# Shaping a Two-Helix Minibinder Against a Helix-Turn-Helix Protein

A tryptophan, with its broad aromatic ring, is the most distinctive residue of this binding site. It sits on a helical surface that mixes nonpolar side chains with charged ones. The target is a helix-turn-helix DNA binding domain protein, and the sequence shown may be only one domain of it.

Target sequence: MAQQVINRPATTAQVQYLERIVGWIREVDADDEIAAQWAAYLGGEPEKDVTSLAITRLKEYLTIVRASRRAVTAPDAPAPGFYLHNEQVYEVKLSKADRPYAKVLSETTGRFTYDKGAIYHLEGATPMTLAEAAAYGKRTGRCCVCGRTLTNPTSVEAGIGPVCSGRFA

The starting minibinder had 67 residues, folded into two helices joined by a short loop.

Starting sequence: QREQRSEERLLEIIEQFVSAEREINQRMRDAIANGRLSPARRRRLKQRLRDSFPQFIRNFREFRRQQ

Co-folded model of the target and the binder:
């Protein structure tokens, strides 16, 4: 009874499969320390139950490492805020799921509408400055923050109202 | 009884490791989904996974020695 638990070396098939998984992880990141730990484990006396567990867990880890590598190497998602792109104002917001998305300001209606895919064009972009916001308002007659027509003479001259200008600290 | 107690101890050792690894993996998935996985955060999460393995191996080898 007890000797089966002690004398259960990993099978050749288990060892070969775990070696393959470790190799796939190292293809993503040659210096992956988790892969190195399991490679060292395989160089010792691998045990059937631990090796079976490792195969299951490292297959999941491989999926995550591949996904995390893509996520890290992509340009940074833009922070929430206002952006000028192709002479249009975009607002980046967070969904309930904390996913960034972009709305574009219509110069005709003054409304922000969801723009599918625009978020990817804003990757790495620098947020609008106050000067850019003012220039937009002077050019269009609209506040880039709220989309309303500028009517107050002070706001018309400045290109933005005092409340909305606070969004550009 | 002894066999049942040994099985319960083995499952406990496995559960501790799986639970820790699952939590860290879930945090990484959430960060990917939220677009918030920085290189620094990725390194910290991987370090936590790395730190859990030596304890698991020690506990498992001790368990095997006592069987």
């Amino acid at each position: 009874m007890a000797q089966q638990v002690i004398n259960r070396p990993a099978t050749t098939a288990q060892v070969q499969y775990l070696e393959r998984i470790v190799g796939w992880i190292r293809e993503v990141d040659a210096d992956d320390e988790i892969a190195a730990q399991w490679a060292a484990y395989l160089g010792g006396e691998p045990e059937k139950d631990v090796t079976s567990l490792a195969i299951t867990r490292l297959k999941e880890y491989l999926t995550i490492v591949r996904a995390s590598r893509r996520a890290v190497t992509a340009p940074d998602a833009p922070a929430p805020g206002f952006y000028l792109h192709n002479e249009q104002v975009y607002e980046v917001k967070l969904s309930k799921a904390d996913r960034p998305y972009a709305k574009v300001l219509s110069e005709t209606t003054g409304r922000f509408t969801y723009d599918k895919g625009a978020i990817y064009h804003l990757e790495g972009a620098t947020p609008m400055t106050l000067a850019e916001a003012a220039a937009y308002g002077k050019r269009t007659g609209r506040c880039c923050v709220c989309g309303r027509t500028l009517t107050n003479p002070t706001s018309v001259e400045a290109g933005i109202g005092p409340v909305c200008s606070g969004r550009f600290a | 009884q002894r066999e049942q107690r040994s099985e319960e101890r083995l499952l406990e050792i496995i559960e501790q490791f799986v639970s820790a690894e699952r939590e860290i993996n879930q945090r990484m998935r959430d960060a990917i989904a939220n677009g918030r996985l920085s290189p620094a955060r990725r390194r910290r999460l991987k370090q936590r996974l790395r730190d859990s393995f030596p304890q698991f191996i020690r506990n498992f080898r001790e368990f095997r020695r006592q069987q």

All structures and outcomes described here were computed, and none has been tested by experiment. Each design was made from the best one so far, called the parent. Changes always refer to the binder, and target residues are marked as such.

## 1. F56L + I57T + R64I

All three changes lay in the second helix. Phe56 had rested on target Val50 and Leu53, Ile57 had grazed target Tyr41 and Val50, and Arg64 had formed a salt bridge with target Glu47.

The set was predicted to impair binding and was dropped. The variant could not be placed reliably on the target. Losing an aromatic ring and a charge pair together may have loosened this end of the interface.

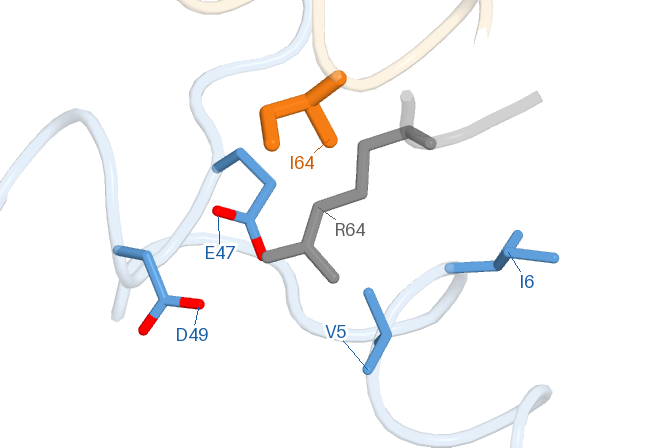
R64I, laid onto the parent's pose near target Ile6 and Glu47, with the old side chain gray, the new one orange and target residues blue. Dashes in these pictures mark polar contacts in a single prediction; the description keeps to bonds found in a majority of the models.

## 2. R36N + F53M

Arg36, in the loop, had only brushed target Leu94, while Phe53, midway along the second helix, had packed against target Gln37 and Trp38.

A weaker binder was expected, so the parent stayed. No dependable bound arrangement emerged. Flexible methionine may fit poorly beside the tryptophan, although its effect cannot be separated from the loop change.

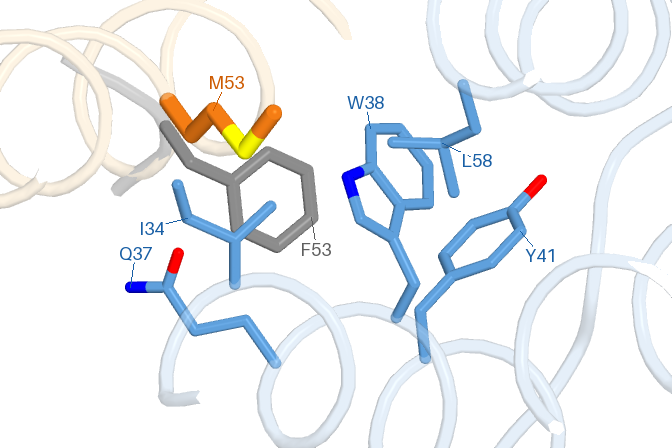
F53M, laid onto the parent's pose near target Gln37, Trp38 and Tyr41.

## 3. P39E

Pro39 sat at the start of the second helix, against target Val72.

Glutamate here was predicted to improve binding, and this design became the parent. Glu39 made a backbone hydrogen bond with target Asp76. Nearby, binder Arg42 left target Val72, settled against target Arg69 and gained a salt bridge to target Asp29. Proline restricts the backbone, so this replacement may have let the helix end seat more comfortably.

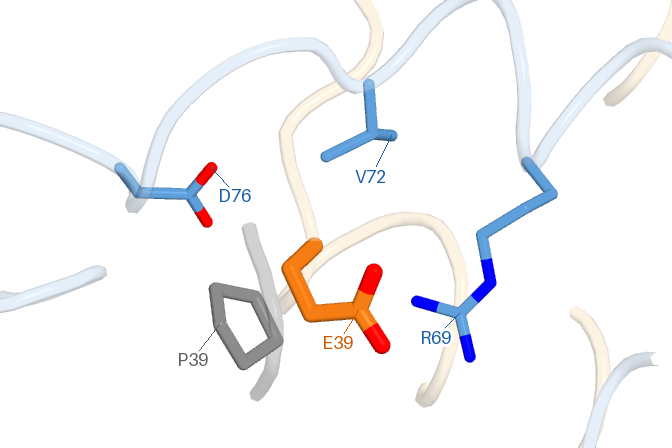
P39E beside target Arg69, Val72 and Asp76.

## 4. N25L + L37M

Asn25, in the first helix, had leaned on target Ile64. Leu37, in the loop, had touched target Ser68 and Val72.

The pair was expected to give a stronger binder and was carried forward. Leu25 reached both target Glu60 and Ile64, whereas Met37 kept only target Ser68. Binder Arg50 gained contact with target Ile34, though Arg42 lost its polar links to target Asp29 and Ser68. Leucine favors helices and suits a nonpolar neighbor, which is a plausible reason, but neither change was tried alone.

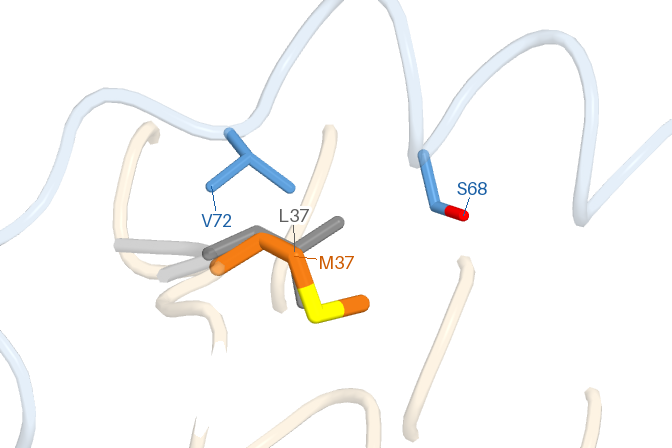
L37M near target Ser68 and Val72, with the old binder laid onto the new pose.

## 5. E21R + R42E

Two charges were reversed. Glu21, in the first helix, had packed on target Arg57 and formed a salt bridge with it. Arg42 had lain against target Ser68, close to the like charge of target Arg69.

This was predicted to impair binding severely and was discarded. No credible placement on the target was found. Arg21 would turn an attraction to target Arg57 into a repulsion, and Glu42 might be repelled by target Asp29, so either could have contributed.

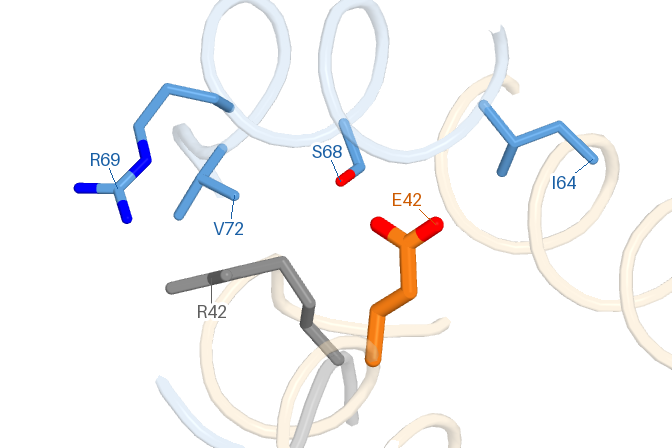
R42E, laid onto the parent's pose near target Ser68, Arg69 and Val72.

## 6. E21Q + R48Q + L49M

Glu21 had paired with target Arg57. In the second helix, Arg48 had touched target Asp98, and Leu49 had nestled against target Ile34 and Tyr61.

The design was expected to be a weaker binder and was not kept. Gln21 hardly reached target Arg57, and Gln48 had no lasting contact, while Met49 retained leucine's partners. Binder Ile32, Met37 and Arg42 also lost packing around target Ser68 and Ala71. The missing salt bridge is a likely contributor, since glutamine has glutamate's length without its charge.

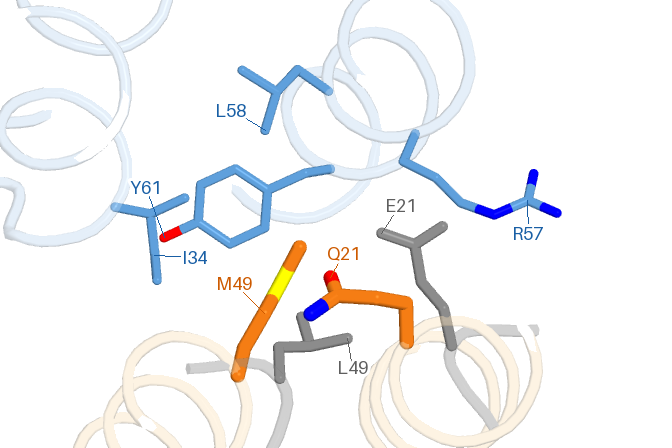
L49M and E21Q with target Ile34, Arg57 and Tyr61.

## 7. E39A

In the parent, Glu39 made its backbone hydrogen bond with target Asp76.

Alanine left predicted binding about the same, and the parent was retained. Ala39 only skimmed target Asp76, and the bridge from binder Glu21 to target Arg57 disappeared, a loss the outcome did not reflect. The result suggests that the earlier gain at position 39 owed more to removing proline than to adding a charge.

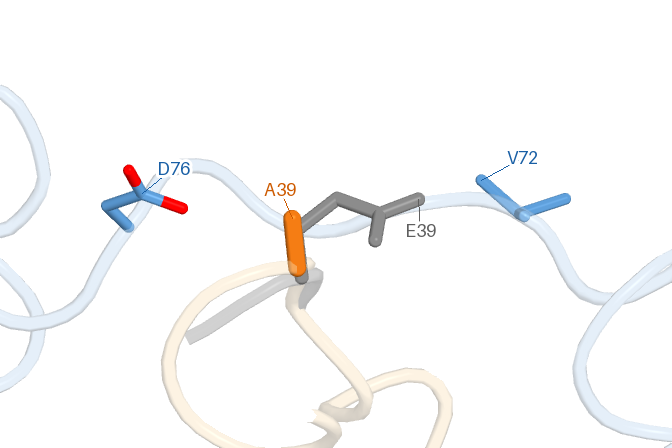
E39A beside target Val72 and Asp76.

## 8. R27E + E39A

The same replacement of Glu39, the partner of target Asp76, came with a charge reversal in the first helix, where Arg27 had stood near target Arg99.

No appreciable difference in binding was predicted, and neither change was adopted. Glu27 found no steady partner, and Ala39 lightly touched target Val72, Ala74 and Asp76. The repulsion between the two arginines had probably cost little.

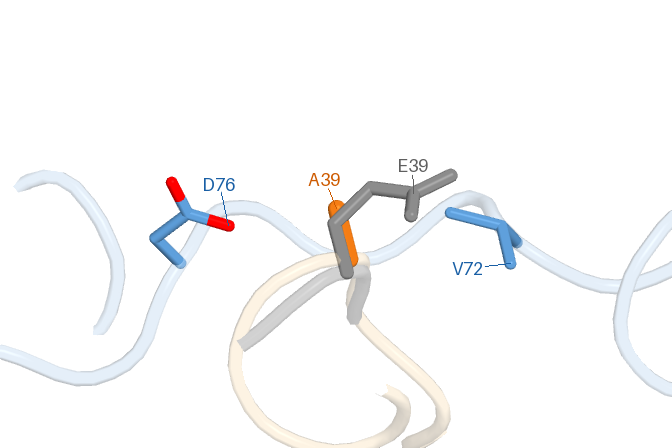
E39A with target Val72 and Asp76.

## 9. R44E + R64H

Arg44, in the second helix, had formed a salt bridge with target Asp98. Arg64 made only glancing contact with target Glu47 in this parent.

Together the changes were predicted to impair binding, and they were set aside. Glu44 now faced the like charge of target Asp98, which paired with binder Arg27 instead, and His64 lay against target Asn7. Putting two acids together is a plausible cause, though the histidine may share responsibility.

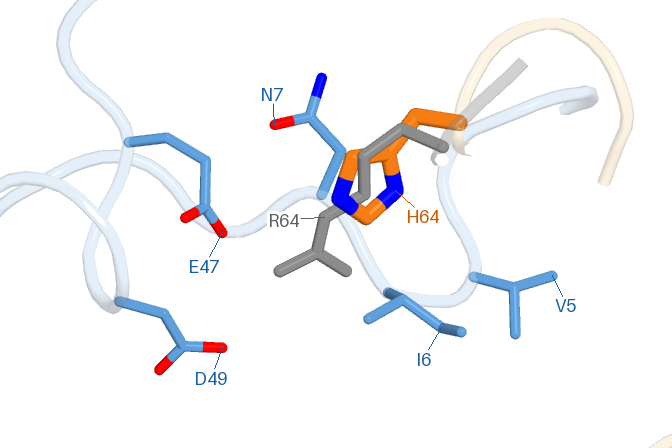
R64H near target Ile6, Asn7 and Glu47.

## 10. M28A

Met28, in the first helix, had packed against target Ile64.

With this single change, a much weaker binder was expected, and methionine stayed. The variant had no reliable bound position. Alanine is probably too short to fill the space beside target Ile64, and the larger side chain may also have supported the binder's own fold.

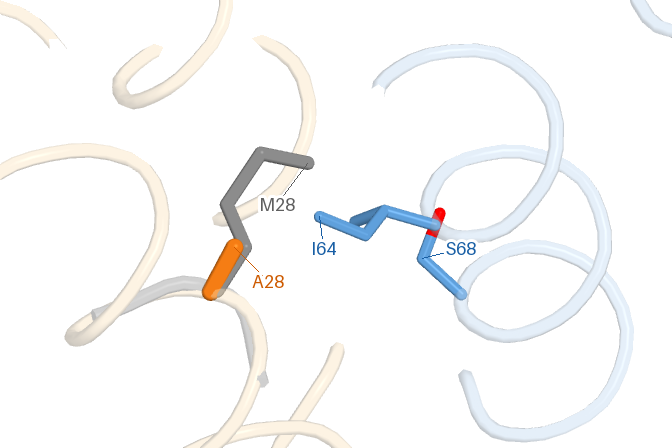
M28A, laid onto the parent's pose near target Ile64 and Ser68.

## 11. E39D

Glu39, linked to target Asp76 by a backbone hydrogen bond, was shortened by one carbon while keeping its charge.

Aspartate was predicted to impair binding and was not adopted. It made no steady contact, and the binder shifted, losing the salt bridge to target Arg57 and some packing on target Ser68 and Ala71. Because alanine had been tolerated, shorter reach alone is an unlikely explanation. Aspartate may favor a different local backbone shape than glutamate or alanine, both good helix formers.

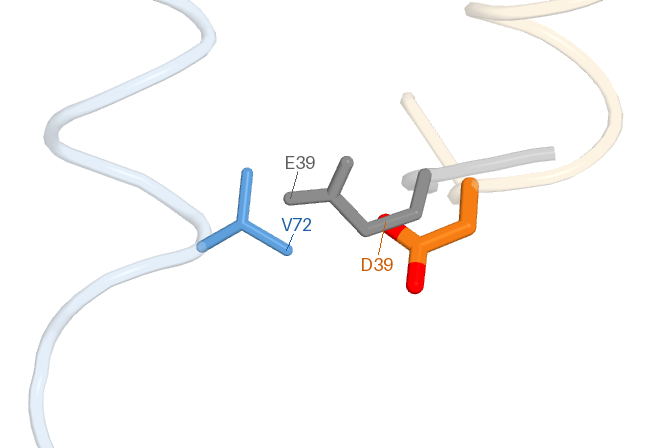
E39D near target Val72, with the old binder laid onto the new pose.

## 12. E21D + R27K

Both changes preserved charge. Glu21 had bridged to target Arg57, and Arg27 had been close to target Arg99.

The result was expected to be a weaker binder, leaving the parent in place. Neither new residue held a contact, and binder Arg50 came away from target Ile34. Aspartate was probably too short for target Arg57, since a salt bridge needs reach as well as charge.

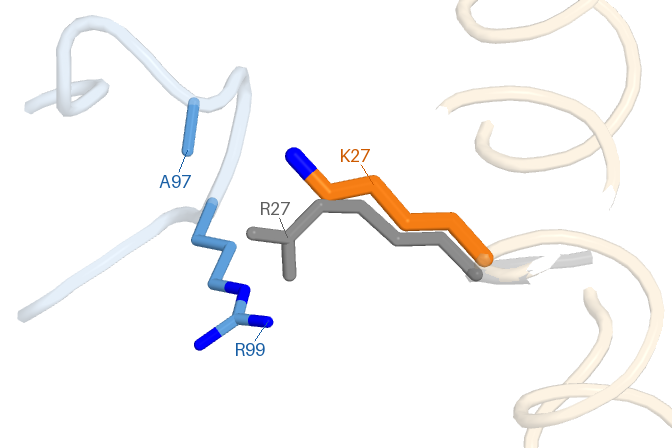
R27K near target Ala97 and Arg99.

## 13. N34A + R36E + F53T

Asn34, late in the first helix, had no steady contact, and Arg36 had just grazed target Ala74 and Tyr120. Phe53 had lain on target Gln37 and Trp38.

This combination was predicted to improve binding greatly and became the parent. Thr53 kept both of phenylalanine's partners, while Ala34 and Glu36 had none. Binder Val18 now met target Arg57, and Met37 reached target Ala71, although Glu39 came near the like charge of target Asp29.

A compact, branched residue at position 53 may allow closer seating than phenylalanine or methionine. The other two changes could also have helped, through helix stability or overall charge.

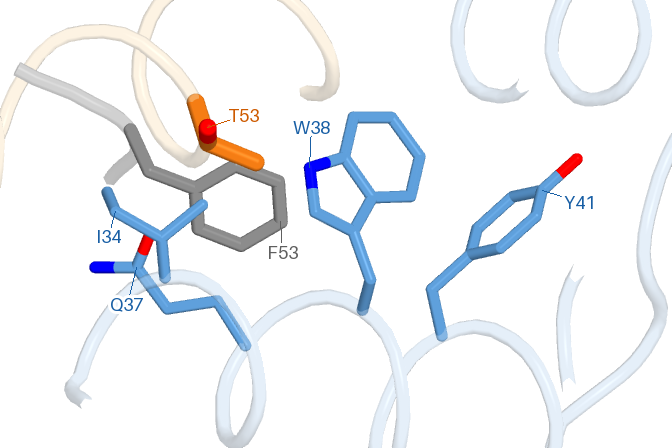
F53T among target Ile34, Gln37, Trp38 and Tyr41.

## 14. L25I + R27S + R42T

In the new parent, Leu25 touched target Glu60, Tyr61 and Ile64, and Arg27 had no steady partner. Arg42 bridged to target Asp29, hydrogen bonded to target Ser68 and the backbone of target Val65, and packed along target Arg69.

A far weaker binder was expected, and the changes were dropped. Thr42 kept only the hydrogen bond to target Ser68, Ile25 lost target Tyr61, and Ser27 remained unengaged. Threonine cannot span several partners as arginine does, which probably explains part of the decline.

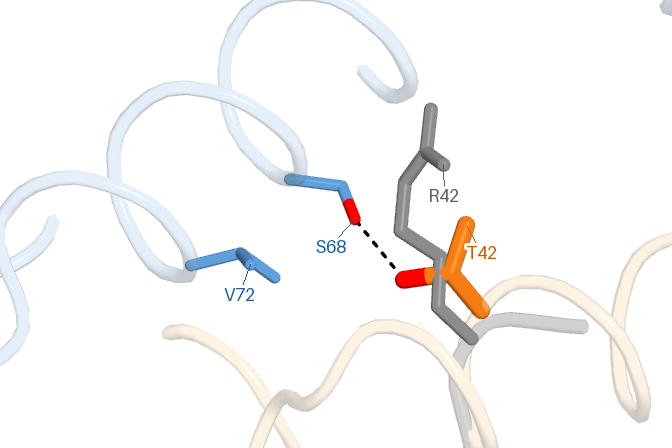
R42T near target Ser68 and Val72, with the old binder laid onto the new pose.

## 15. I57L

Ile57 had been resting against the rings of target Trp38 and Tyr41.

Predicted binding was essentially unchanged, so isoleucine remained. Leucine touched the same two residues, suggesting that this patch accepts either branching pattern in a nonpolar side chain of this size.

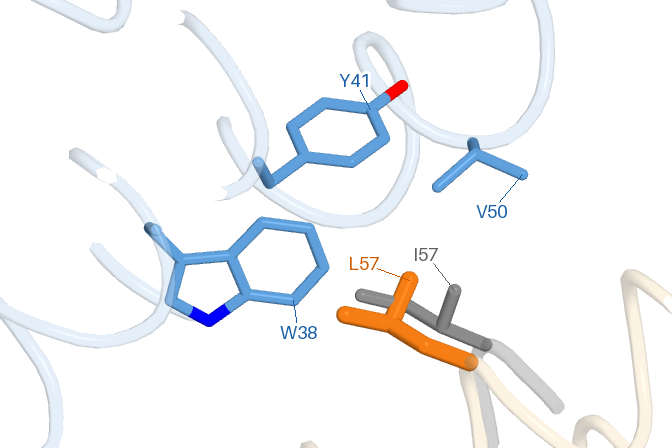
I57L beside target Trp38, Tyr41 and Val50.

## 16. M37I + R42I + R64K

Met37 had packed on target Ser68 and Ala71. Arg42 had held its network around target Asp29, Val65 and Ser68, and Arg64 had paired with target Glu47.

These changes were predicted to impair binding sharply and were discarded. The binder shifted, and Ile42 was left touching only target Ser68. Ile37 kept methionine's partners, and Lys64 bridged to target Glu45. Since isoleucine's side chain cannot make polar bonds, position 42 is the likeliest source of the loss, though it was not isolated.

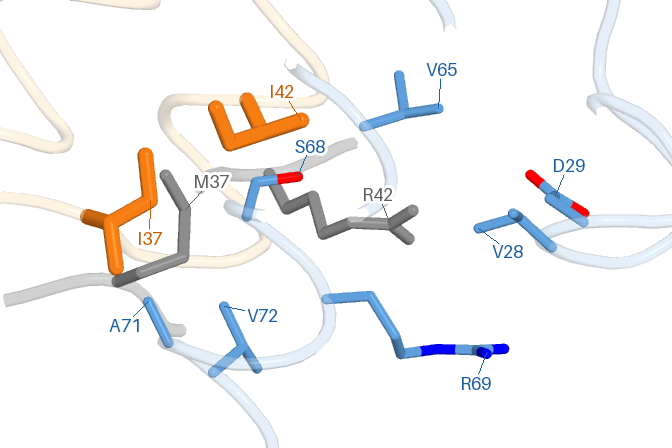
R42I and M37I with target Asp29, Val65, Ser68, Arg69 and Ala71.

## 17. E3R

Glu3, near the binder's amino terminus, had no lasting contact with the target.

The design was expected to be neither a stronger nor a weaker binder, and the parent stayed. Arg3 also found no partner, so the position was probably too remote for its charge to matter.

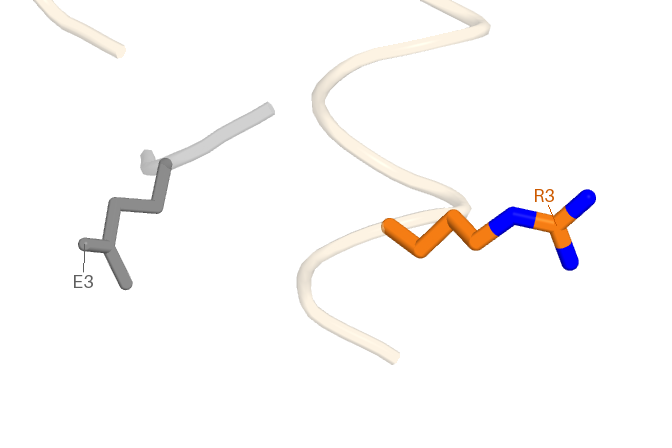
E3R, with the old binder laid onto the new pose and no target residue near enough to draw.

## 18. I57L + F63W

Ile57 had touched target Trp38 and Tyr41, whereas Phe63, late in the second helix, had no steady contact.

Binding was predicted to stay about level, and the pair was not taken up. Leu57 again kept both aromatic partners, and Trp63 did not engage the target. Binder Arg43 gained a salt bridge to target Asp29, a reminder that an extra modelled contact need not bring a benefit.

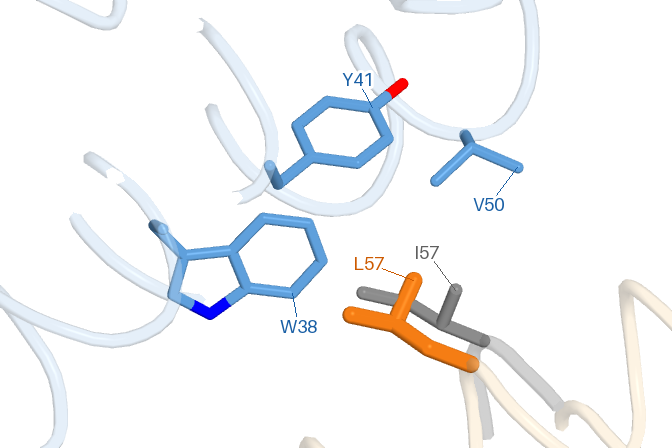
I57L with target Trp38, Tyr41 and Val50.

## 19. I24V + P54R + F63W

Neither Ile24, in the first helix, nor Phe63 had a steady target contact. Pro54, within the second helix, had packed against target Gln37.

The trio was predicted to improve binding and was kept. Val24 and Trp63 stayed off the target, and Arg54 only brushed target Glu33 and Gln37. Elsewhere, binder Glu39 gained a salt bridge to target Arg69, Arg64 hydrogen bonded to the backbone of target Glu45, and Ile57 traded target Tyr41 for Gln37. Binder Leu25 lost target Tyr61.

The new residues' own contacts do not explain the gain. Removing a mid-helix proline may have helped both ends of the helix to fit, but no change can be credited alone.

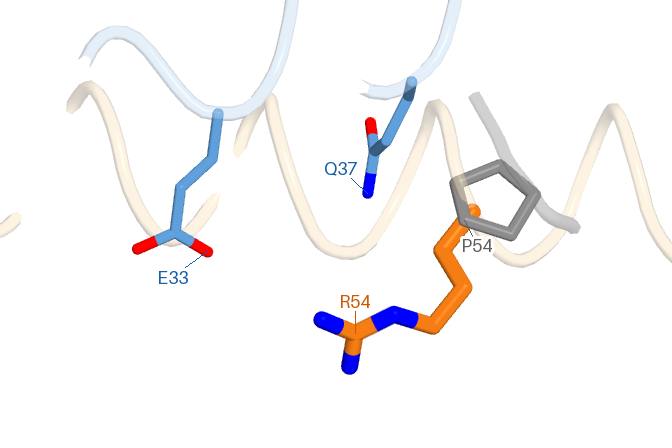
P54R beside target Glu33 and Gln37.

## The resulting binder

Design 19 was the best overall and was expected to be a much stronger binder than the start. It carried I24V + N25L + N34A + R36E + L37M + P39E + F53T + P54R + F63W.

Final sequence: QREQRSEERLLEIIEQFVSAEREVLQRMRDAIAAGEMSEARRRRLKQRLRDSTRQFIRNFREWRRQQ

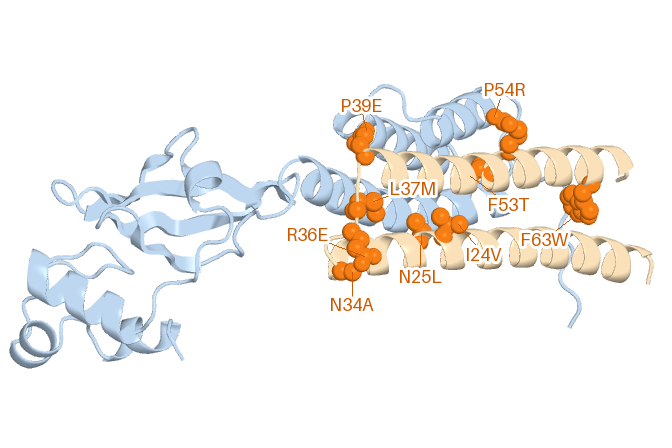
The final complex, with the target pale blue, the binder pale orange and side chains that differ from the start shown as orange spheres.

## What this target wants from a binder

Along the first helix, the predictions favor substantial nonpolar side chains around target Ile64 and Ala67, supplied by Leu25, Met28 and Ile32. The evidence is clearest for Met28, where alanine alone caused a large predicted loss. They also favor glutamate at position 21, facing target Arg57. Designs that reversed, neutralized or shortened it all fared worse, although each carried other changes.

On the second helix, the predictions favor arginine at position 42 to link target Asp29, Val65 and Ser68. Every design lacking it fared far worse, again with accompanying changes. Beside target Trp38, compact Thr53 belonged to the largest gain, and position 57 accepted isoleucine or leucine. Several residues supported the modelled interface without being varied: Lys46 and Arg50 faced target Asp29, Asp32 and Glu33, while Ile14, Phe17, Phe56 and Phe60 covered target Val50 and Leu53.

Finally, the predictions favor a second helix free of proline, with glutamate or alanine rather than aspartate at position 39. They argue against trimming the packing on target Ile64, and against placing like charges opposite target Arg57 or Asp98.